# Nanobody variants against a cyanobacterial DUF2470 domain-containing protein

The site on this DUF2470 domain-containing protein from Cyanobacteriota mixes acidic side chains and histidines with aliphatic patches on a largely helical surface. A binder must cover the nonpolar groups while compensating the polar ones for the water they lose.

Target sequence: MSGSISKNISDRICKHMNEDHIDALLIYAQVYGSVEDASAAQMQAIDNHGMDLNVQVFDGAAVPVRINFDHTLSDAEDAHHTLIEMVKRARQSPRSPHQAMSKSRL

Starting nanobody (VHH) sequence: QLQLVESGGGLVQAGGSMRLSCAASGSIIDYTMGWHRQAPGKQRELVAAIFRGLTIYDDSVKGRFTISRDNTKNTVYLQMNSLKVEDTAVYYCARPRELLSGSHYWGQGTQVTVSS

Modelled complex:
């Protein structure tokens, strides 16, 4: 069990994301989940290999979407870093409203 | 630095209504904005959050409180109806400081006191 993300840690990450970072959850669903018309998303769980979102389109029922990370997370701190990097990269995407910032700082 | 300024608090009788406003000195459009509250002797807790048209509420305020925003005024609101004595707290407007940060920019807070 490589630095496993316990249920308790997963629940804390999900609570933080669902309460404070609704914007990021939408981006994950749209860019990494390939649900371009996602209108809402909630994080249900995160583990060492990825995260599970519930995603809504056009006020429809939530559909489960799995997003895998590009590496196995070593611990909760790696999860935080990975989530930050994923949002940063997604905001550089043509679908991201943040790509229009004057001159990239990447 | 981003400044958040809350207003609209005061004394109100139980069953009454009140609207809080939070004016931001910088852009809030790309961030999840929140109202939090802290009652005496308790930890600060989330009351409601908003990103564009998506909202979440603490169970204790669902159906009574409504969070909204006006992007042209760079302002977030909290409409509080059917107020209870238990809603007495200092109410704070908050925005995350950076991507996925656990730390926030906070306003100075506005006192809401609900008398029976």
């Amino acid at each position: 069990m490589s630095g496993s993300i316990s249920k308790n840690i997963s629940d804390r990450i999900c609570k933080h994301m669902n309460e404070d970072h609704i914007d990021a959850l939408l981006i994950y669903a749209q860019v990494y989940g390939s649900v371009e018309d996602a209108s809402a998303a909630q994080m249900q769980a995160i583990d060492n290999h990825g995260m599970d979102l519930n995603v809504q389109v056009f006020d429809g029922a939530a559909v489960p979407v799995r997003i895998n990370f590009d590496h196995t997370l070593s611990d909760a701190e790696d999860a935080h870093h990975t989530l930050i990097e994923m949002v940063k990269r997604a905001r550089q995407s043509p679908r991201s409203p943040h790509q229009a910032m004057s001159k990239s700082r990447l | 630095q981003l400044q958040l300024v809350e207003s609209g608090g005061g004394l109100v009788q139980a069953g009454g209504s009140m609207r809080l406003s939070c004016a931001a000195s910088g852009s809030i459009i790309d961030y999840t904005m929140g109202w939090h509250r802290q009652a005496p002797g308790k930890q600060r807790e989330l009351v409601a959050a908003i990103f564009r048209g998506l909202t979440i509420y603490d169970d204790s305020v669902k159906g009574r409180f409504t969070i909204s925003r006006d992007n042209t005024k760079n302002t977030v609101y909290l409409q509080m109806n059917s107020l209870k004595v238990e809603d007495t707290a200092v109410y704070y407007c908050a925005r995350p400081r950076e991507l996925l940060s656990g730390s926030h920019y906070w306003g100075q807070g506005t006192q809401v006191t609900v008398s029976s």

Residues are numbered sequentially along each chain, without an antibody numbering scheme. All structures are predictions, and the binding outcomes are computed from their interfaces rather than measured.

Initially, the binder's Thr32 in CDR1 and Phe51, Leu54 and Ile56 in CDR2 surround target Ile22, while framework Leu46 meets target Glu19. CDR3 extends from target Asp20 and His21 to the helix bearing Leu83 through Lys88. Each variant is compared with the parent, the best design up to that point.

(1) L54F with I56N, both in CDR2, lowers predicted affinity. In the parent, both residues touch target Ile22, and Leu54 also reaches target Ser39 and Ala40. The variant has no reliable pose, so crowding by the ring and loss of nonpolar cover with asparagine are only possibilities.

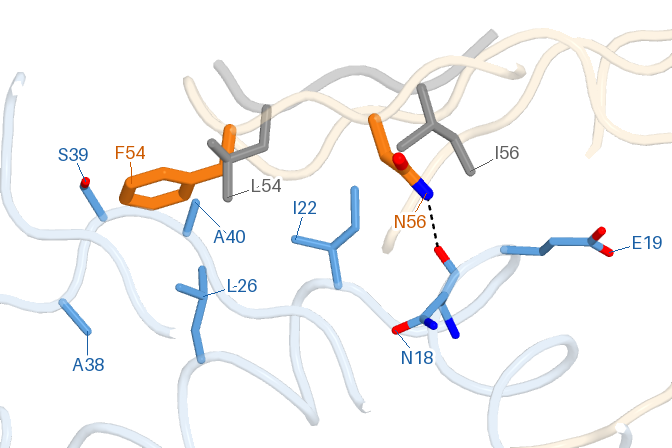
L54F and I56N near target Ile22, Ser39 and Ala40, with old side chains gray, new ones orange and target residues blue. These views use one predicted model apiece and draw its polar contacts as dashes; a bond that most other predictions lack is treated as absent in the text.

(2) P96G in CDR3 is predicted to impair binding severely. The proline rests against target His21, whereas the glycine variant cannot be placed with confidence. Glycine removes both contact surface and backbone restraint, and either loss could matter.

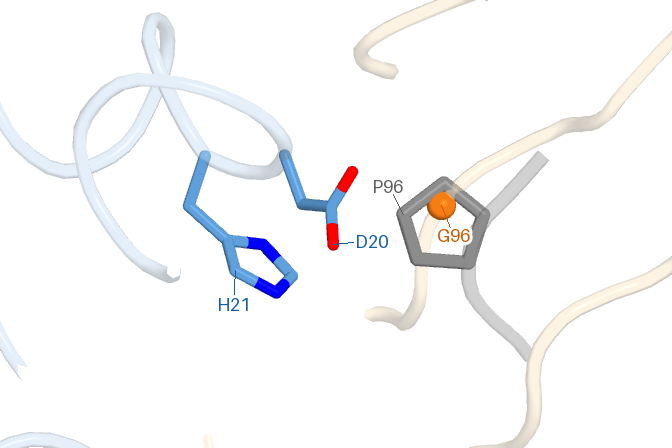
P96G, superposed on the parent's pose, beside target Asp20 and His21.

(3) The I56Y variant is predicted to bind more weakly. Isoleucine supplies an aliphatic contact to target Ile22, and no dependable arrangement emerges with tyrosine. A long, flat side chain may fit here less well than a compact, branched one.

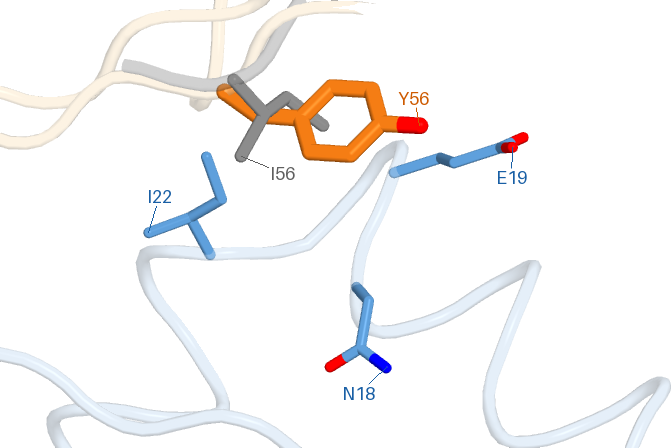
I56Y with target Asn18, Glu19 and Ile22.

(4) With A49Y in CDR2, predicted affinity is much lower. Alanine only grazes target Glu19 and Ile22, but light contact need not mean spare room. The ring probably does not fit, although the variant's geometry is uncertain.

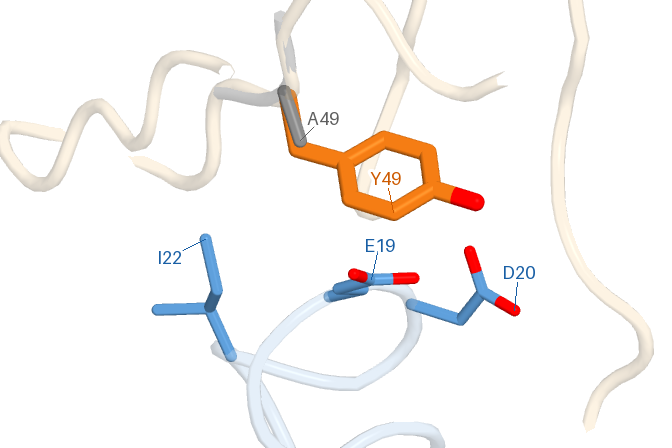
A49Y, overlaid on the parent's pose, near target Glu19, Asp20 and Ile22.

(5) F51Y with L54I is predicted to improve binding, and both mutations are carried forward. Tyr51 keeps the phenylalanine's contacts with target Ile22 and Asp23. Ile54 retains target Ile22, Ser39 and Ala40 and adds Leu26, while a backbone hydrogen bond appears between binder Asp30 and target Arg91. Wider aliphatic packing may contribute, but neither mutation is isolated.

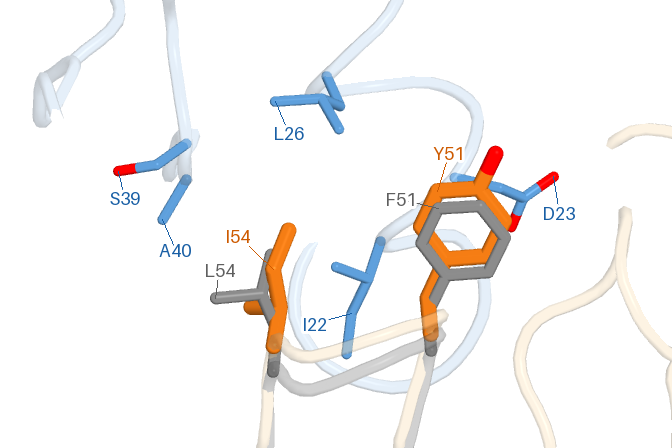
F51Y and L54I with target Ile22, Asp23, Leu26, Ser39 and Ala40.

(6) Combining A49Y with L100T makes the nanobody far less likely to bind, by the model. The parent's Leu100, in CDR3, lies among target Met17, His21, Leu83 and Ile84 and makes a backbone hydrogen bond to His16. Threonine would offer less nonpolar surface, but no clear pose results, and A49Y alone could explain the decline.

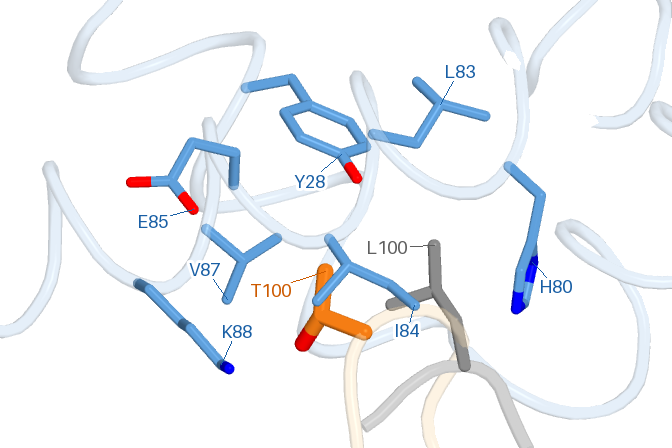
L100T, superposed on the parent's pose, near target Leu83, Ile84 and Val87.

(7) I54F with I56R sharply lowers predicted affinity. Between them, the two isoleucines cover target Glu19, Ile22, Leu26, Ser39 and Ala40. A rigid ring and a long cation may suit this largely uncharged patch poorly despite the nearby glutamate, though their placement is unresolved.

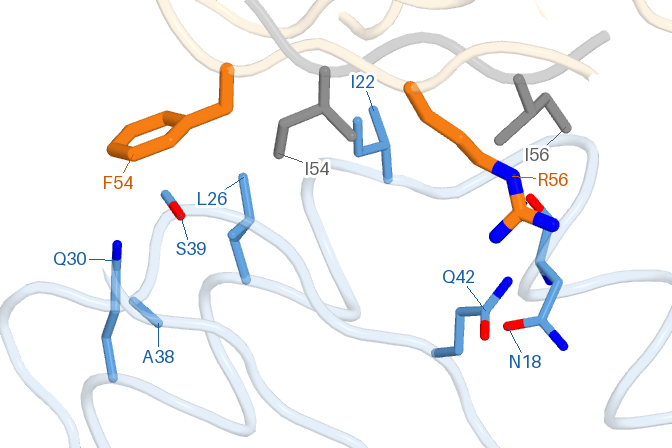
I54F and I56R near target Asn18, Ile22, Leu26 and Ser39.

(8) I56Y, now on the parent from variant 5, is predicted to impair binding greatly. Ile56 contacts target Glu19 and Ile22 here, and tyrosine again yields no trustworthy complex. A decline in both backgrounds suggests a poor fit for the ring itself.

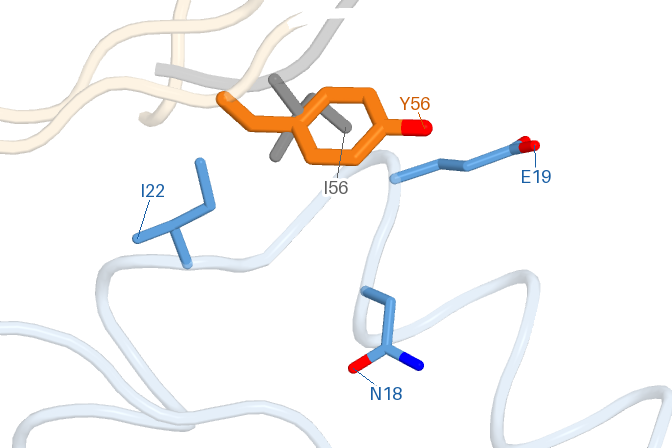
I56Y beside target Asn18, Glu19 and Ile22.

(9) The T32V variant is predicted to bind much more weakly. Thr32 hydrogen-bonds to the backbone of target Asp20, Ile22 and Asp23, and also to the Asp23 side chain. Valine is nearly the same shape yet gives no settled pose, which points to the hydroxyl as the important feature.

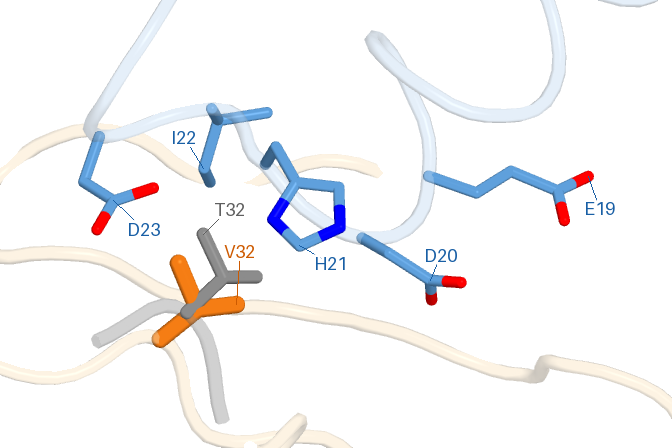
T32V with target residues Glu19 through Asp23.

(10) Predicted affinity is lower for I54V with S101Y. Val54 keeps only target Ile22, giving up Leu26, Ser39 and Ala40. In CDR3, Tyr101 trades a backbone hydrogen bond to target His21 for contact with His80. Binder Leu99 gains target Met17, His21 and Ile84, while binder Leu100 loses His21 and Thr32 loses a backbone bond to target Asp23. Either the reduced CDR2 packing or the CDR3 rearrangement could be responsible.

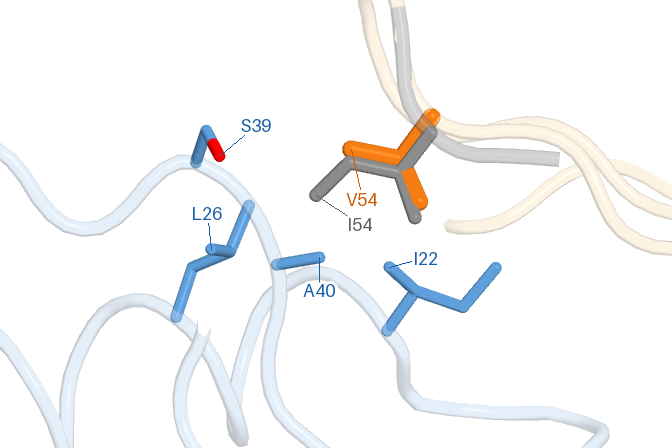
I54V with target Ile22, Leu26, Ser39 and Ala40.

(11) T32P makes binding far less likely, by the model. Proline has neither a hydroxyl nor a backbone NH to sustain threonine's hydrogen bonds with target Asp20, Ile22 and Asp23. No reliable complex is obtained, consistent with the polar requirement inferred from valine.

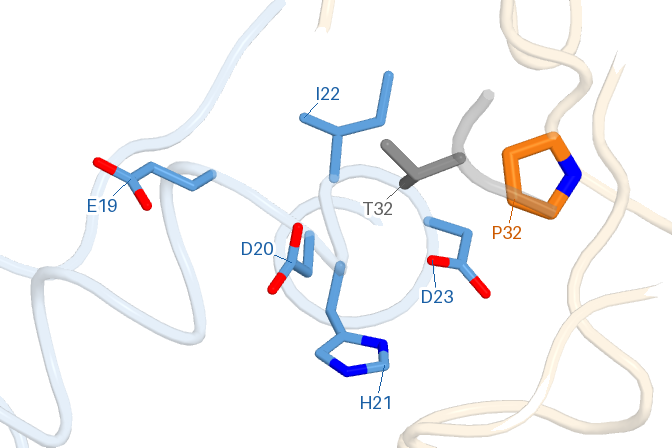
T32P beside target residues Glu19 through Asp23.

(12) I54F with R97E gives much lower predicted affinity. Ile54 fits against target Ile22, Leu26, Ser39 and Ala40, whereas Arg97 in CDR3 has no consistent partner on the target. The pose is indeterminate. Phenylalanine may be too bulky, but reversing a charge near an acidic site could also contribute.

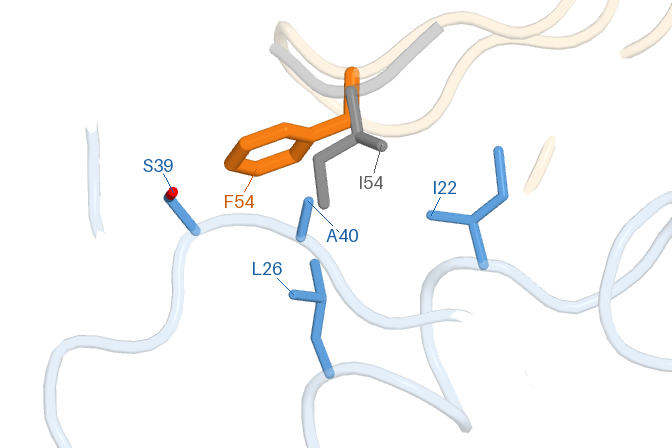
I54F with target Ile22, Leu26, Ser39 and Ala40.

(13) A49N is predicted to weaken binding substantially. Alanine's marginal contact with target Glu19 and Ile22 gives way to a poorly defined complex. Since asparagine and tyrosine fare similarly despite their different chemistry, limited space is a reasonable inference.

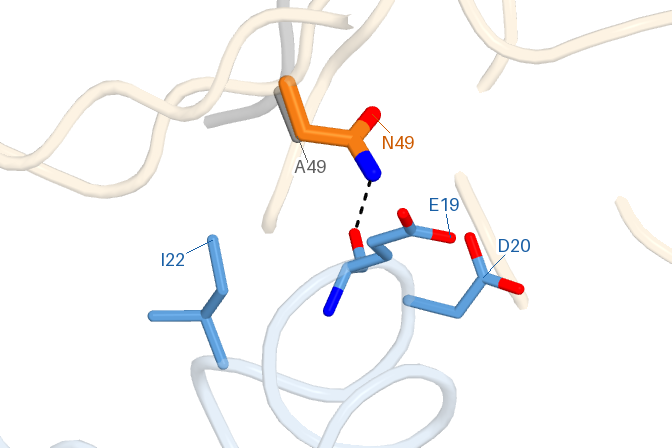
A49N near target Glu19, Asp20 and Ile22.

(14) The G102Y variant is predicted to bind much more tightly and becomes the parent. Glycine in CDR3 only brushes target His16, while tyrosine lies against both His16 and His80. Aromatic packing against these histidines plausibly outweighs the loss of two backbone hydrogen bonds, from binder Asp30 to target Arg91 and binder Thr32 to target Asp23.

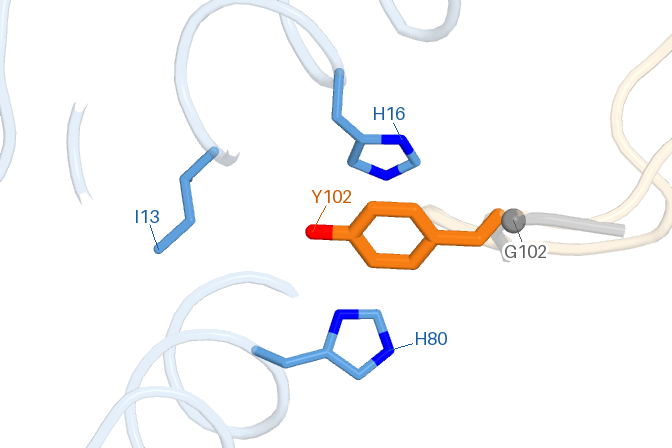
G102Y with target Ile13, His16 and His80.

(15) Y51N with R52G, both in CDR2, greatly reduces predicted affinity. Tyr51 covers target Ile22 and Asp23, whereas Arg52 scarcely reaches target Met101. The variant cannot be positioned reliably. Losing the ring is a likely cost, but glycine could also loosen the loop.

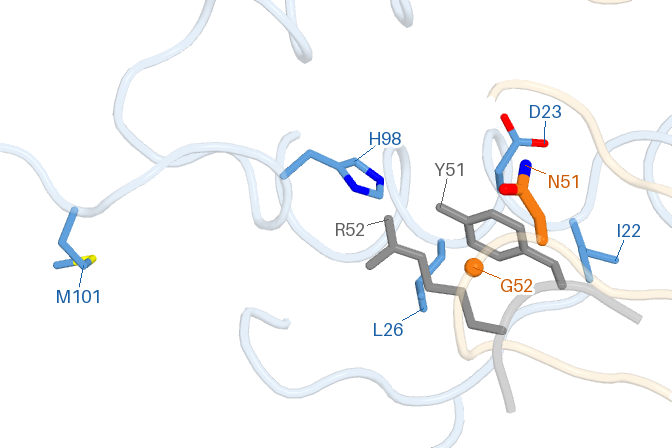
Y51N and R52G near target Ile22, Asp23 and Met101.

(16) I56Y with Y102S is predicted to impair binding severely. Tyr56 contacts target Glu19 instead of Ile22, and Ser102 loses target His80 and only skims His16. Binder Pro96 also leaves target Asp20. The two backbone bonds lost in variant 14 return, suggesting that they matter less than the packing given up.

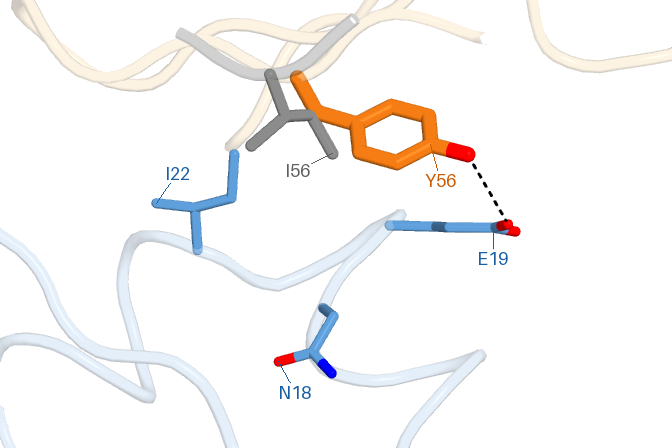
I56Y near target Asn18, Glu19 and Ile22.

(17) With S101N, predicted affinity is far lower. Serine and asparagine both make the backbone hydrogen bond to target His21, so the contacts do not explain the difference.

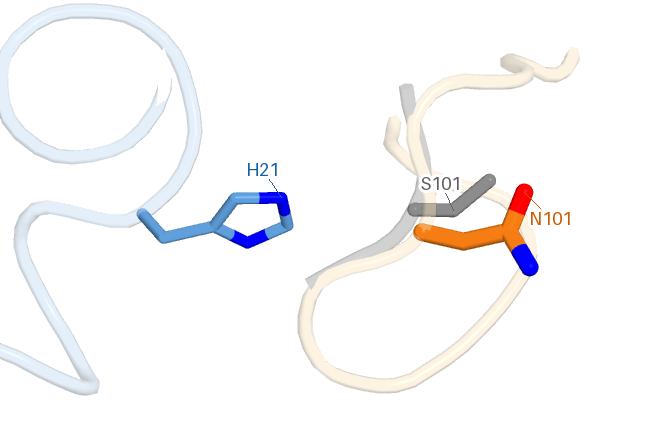
S101N beside target His21.

(18) The P96T variant is predicted to bind more weakly. Threonine preserves the contacts with target Asp20 and His21, so no lost partner accounts for the result. Together with P96G, this suggests that proline helps by constraining CDR3.

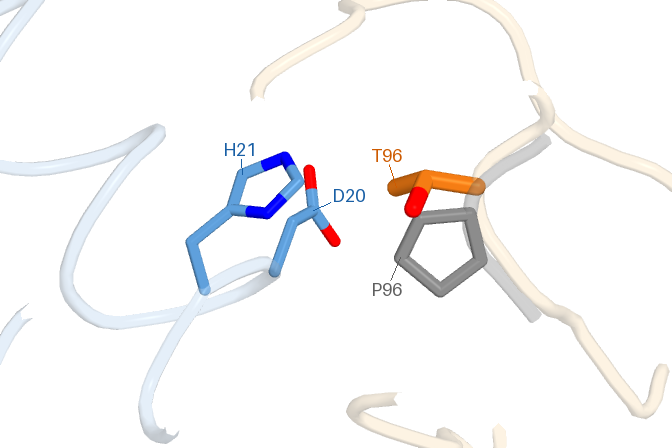
P96T with target Asp20 and His21.

(19) D30R with S101G leaves the nanobody much less likely to bind, by the model. Asp30 in CDR1 lightly touches target Asp23 and His98, and Ser101 makes its backbone bond to target His21. Glycine could in principle keep that bond, but without a credible pose, added flexibility and charge reversal both remain possible causes.

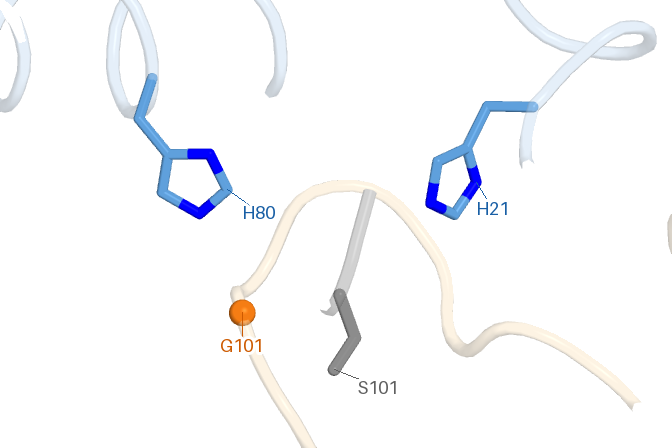
S101G, overlaid on the parent's pose, near target His21 and His80.

The best design overall is variant 14, carrying F51Y, L54I and G102Y. Its predicted affinity is much higher than that of the starting nanobody, and its interface is modelled with moderate confidence.

Final sequence: QLQLVESGGGLVQAGGSMRLSCAASGSIIDYTMGWHRQAPGKQRELVAAIYRGITIYDDSVKGRFTISRDNTKNTVYLQMNSLKVEDTAVYYCARPRELLSYSHYWGQGTQVTVSS

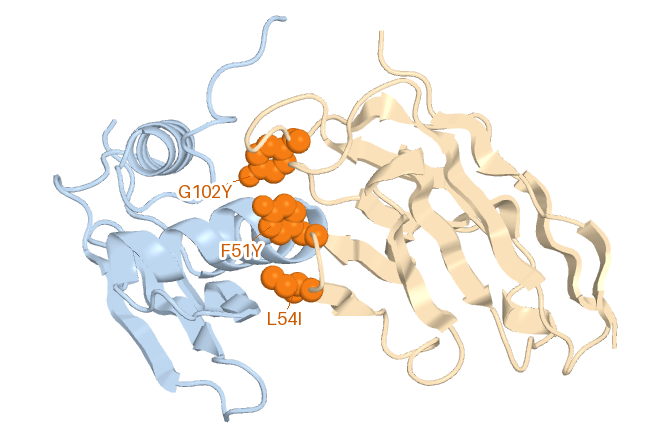
The final complex, with the target pale blue, the binder pale orange and the side chains changed from the start as orange spheres.

The predictions favor a binder that combines a polar anchor with close packing around target Ile22. Binder Thr32 supplies the hydroxyl for the target's Asp20 to Asp23 segment. Around it, the favored CDR2 has an aromatic residue at 51 and isoleucines at 54 and 56, although the evidence for 51 and 54 comes only from paired mutations.

In CDR3, the clearest predicted gain comes from tyrosine at 102, against target His16 and His80. Proline at 96 and serine at 101 are preferred beside target His21. Binder Leu99 and Leu100 cover the target surface formed by Met17, Leu83, Ile84, Val87 and Lys88, and binder His104 hydrogen-bonds to target Asp20, though none of these three is tested alone.

The predictions argue against enlarging binder Ala49, removing the hydroxyl at 32, replacing Pro96, or placing tyrosine at 56 or asparagine at 101. Phenylalanine at 54 also fares poorly in every combination tried.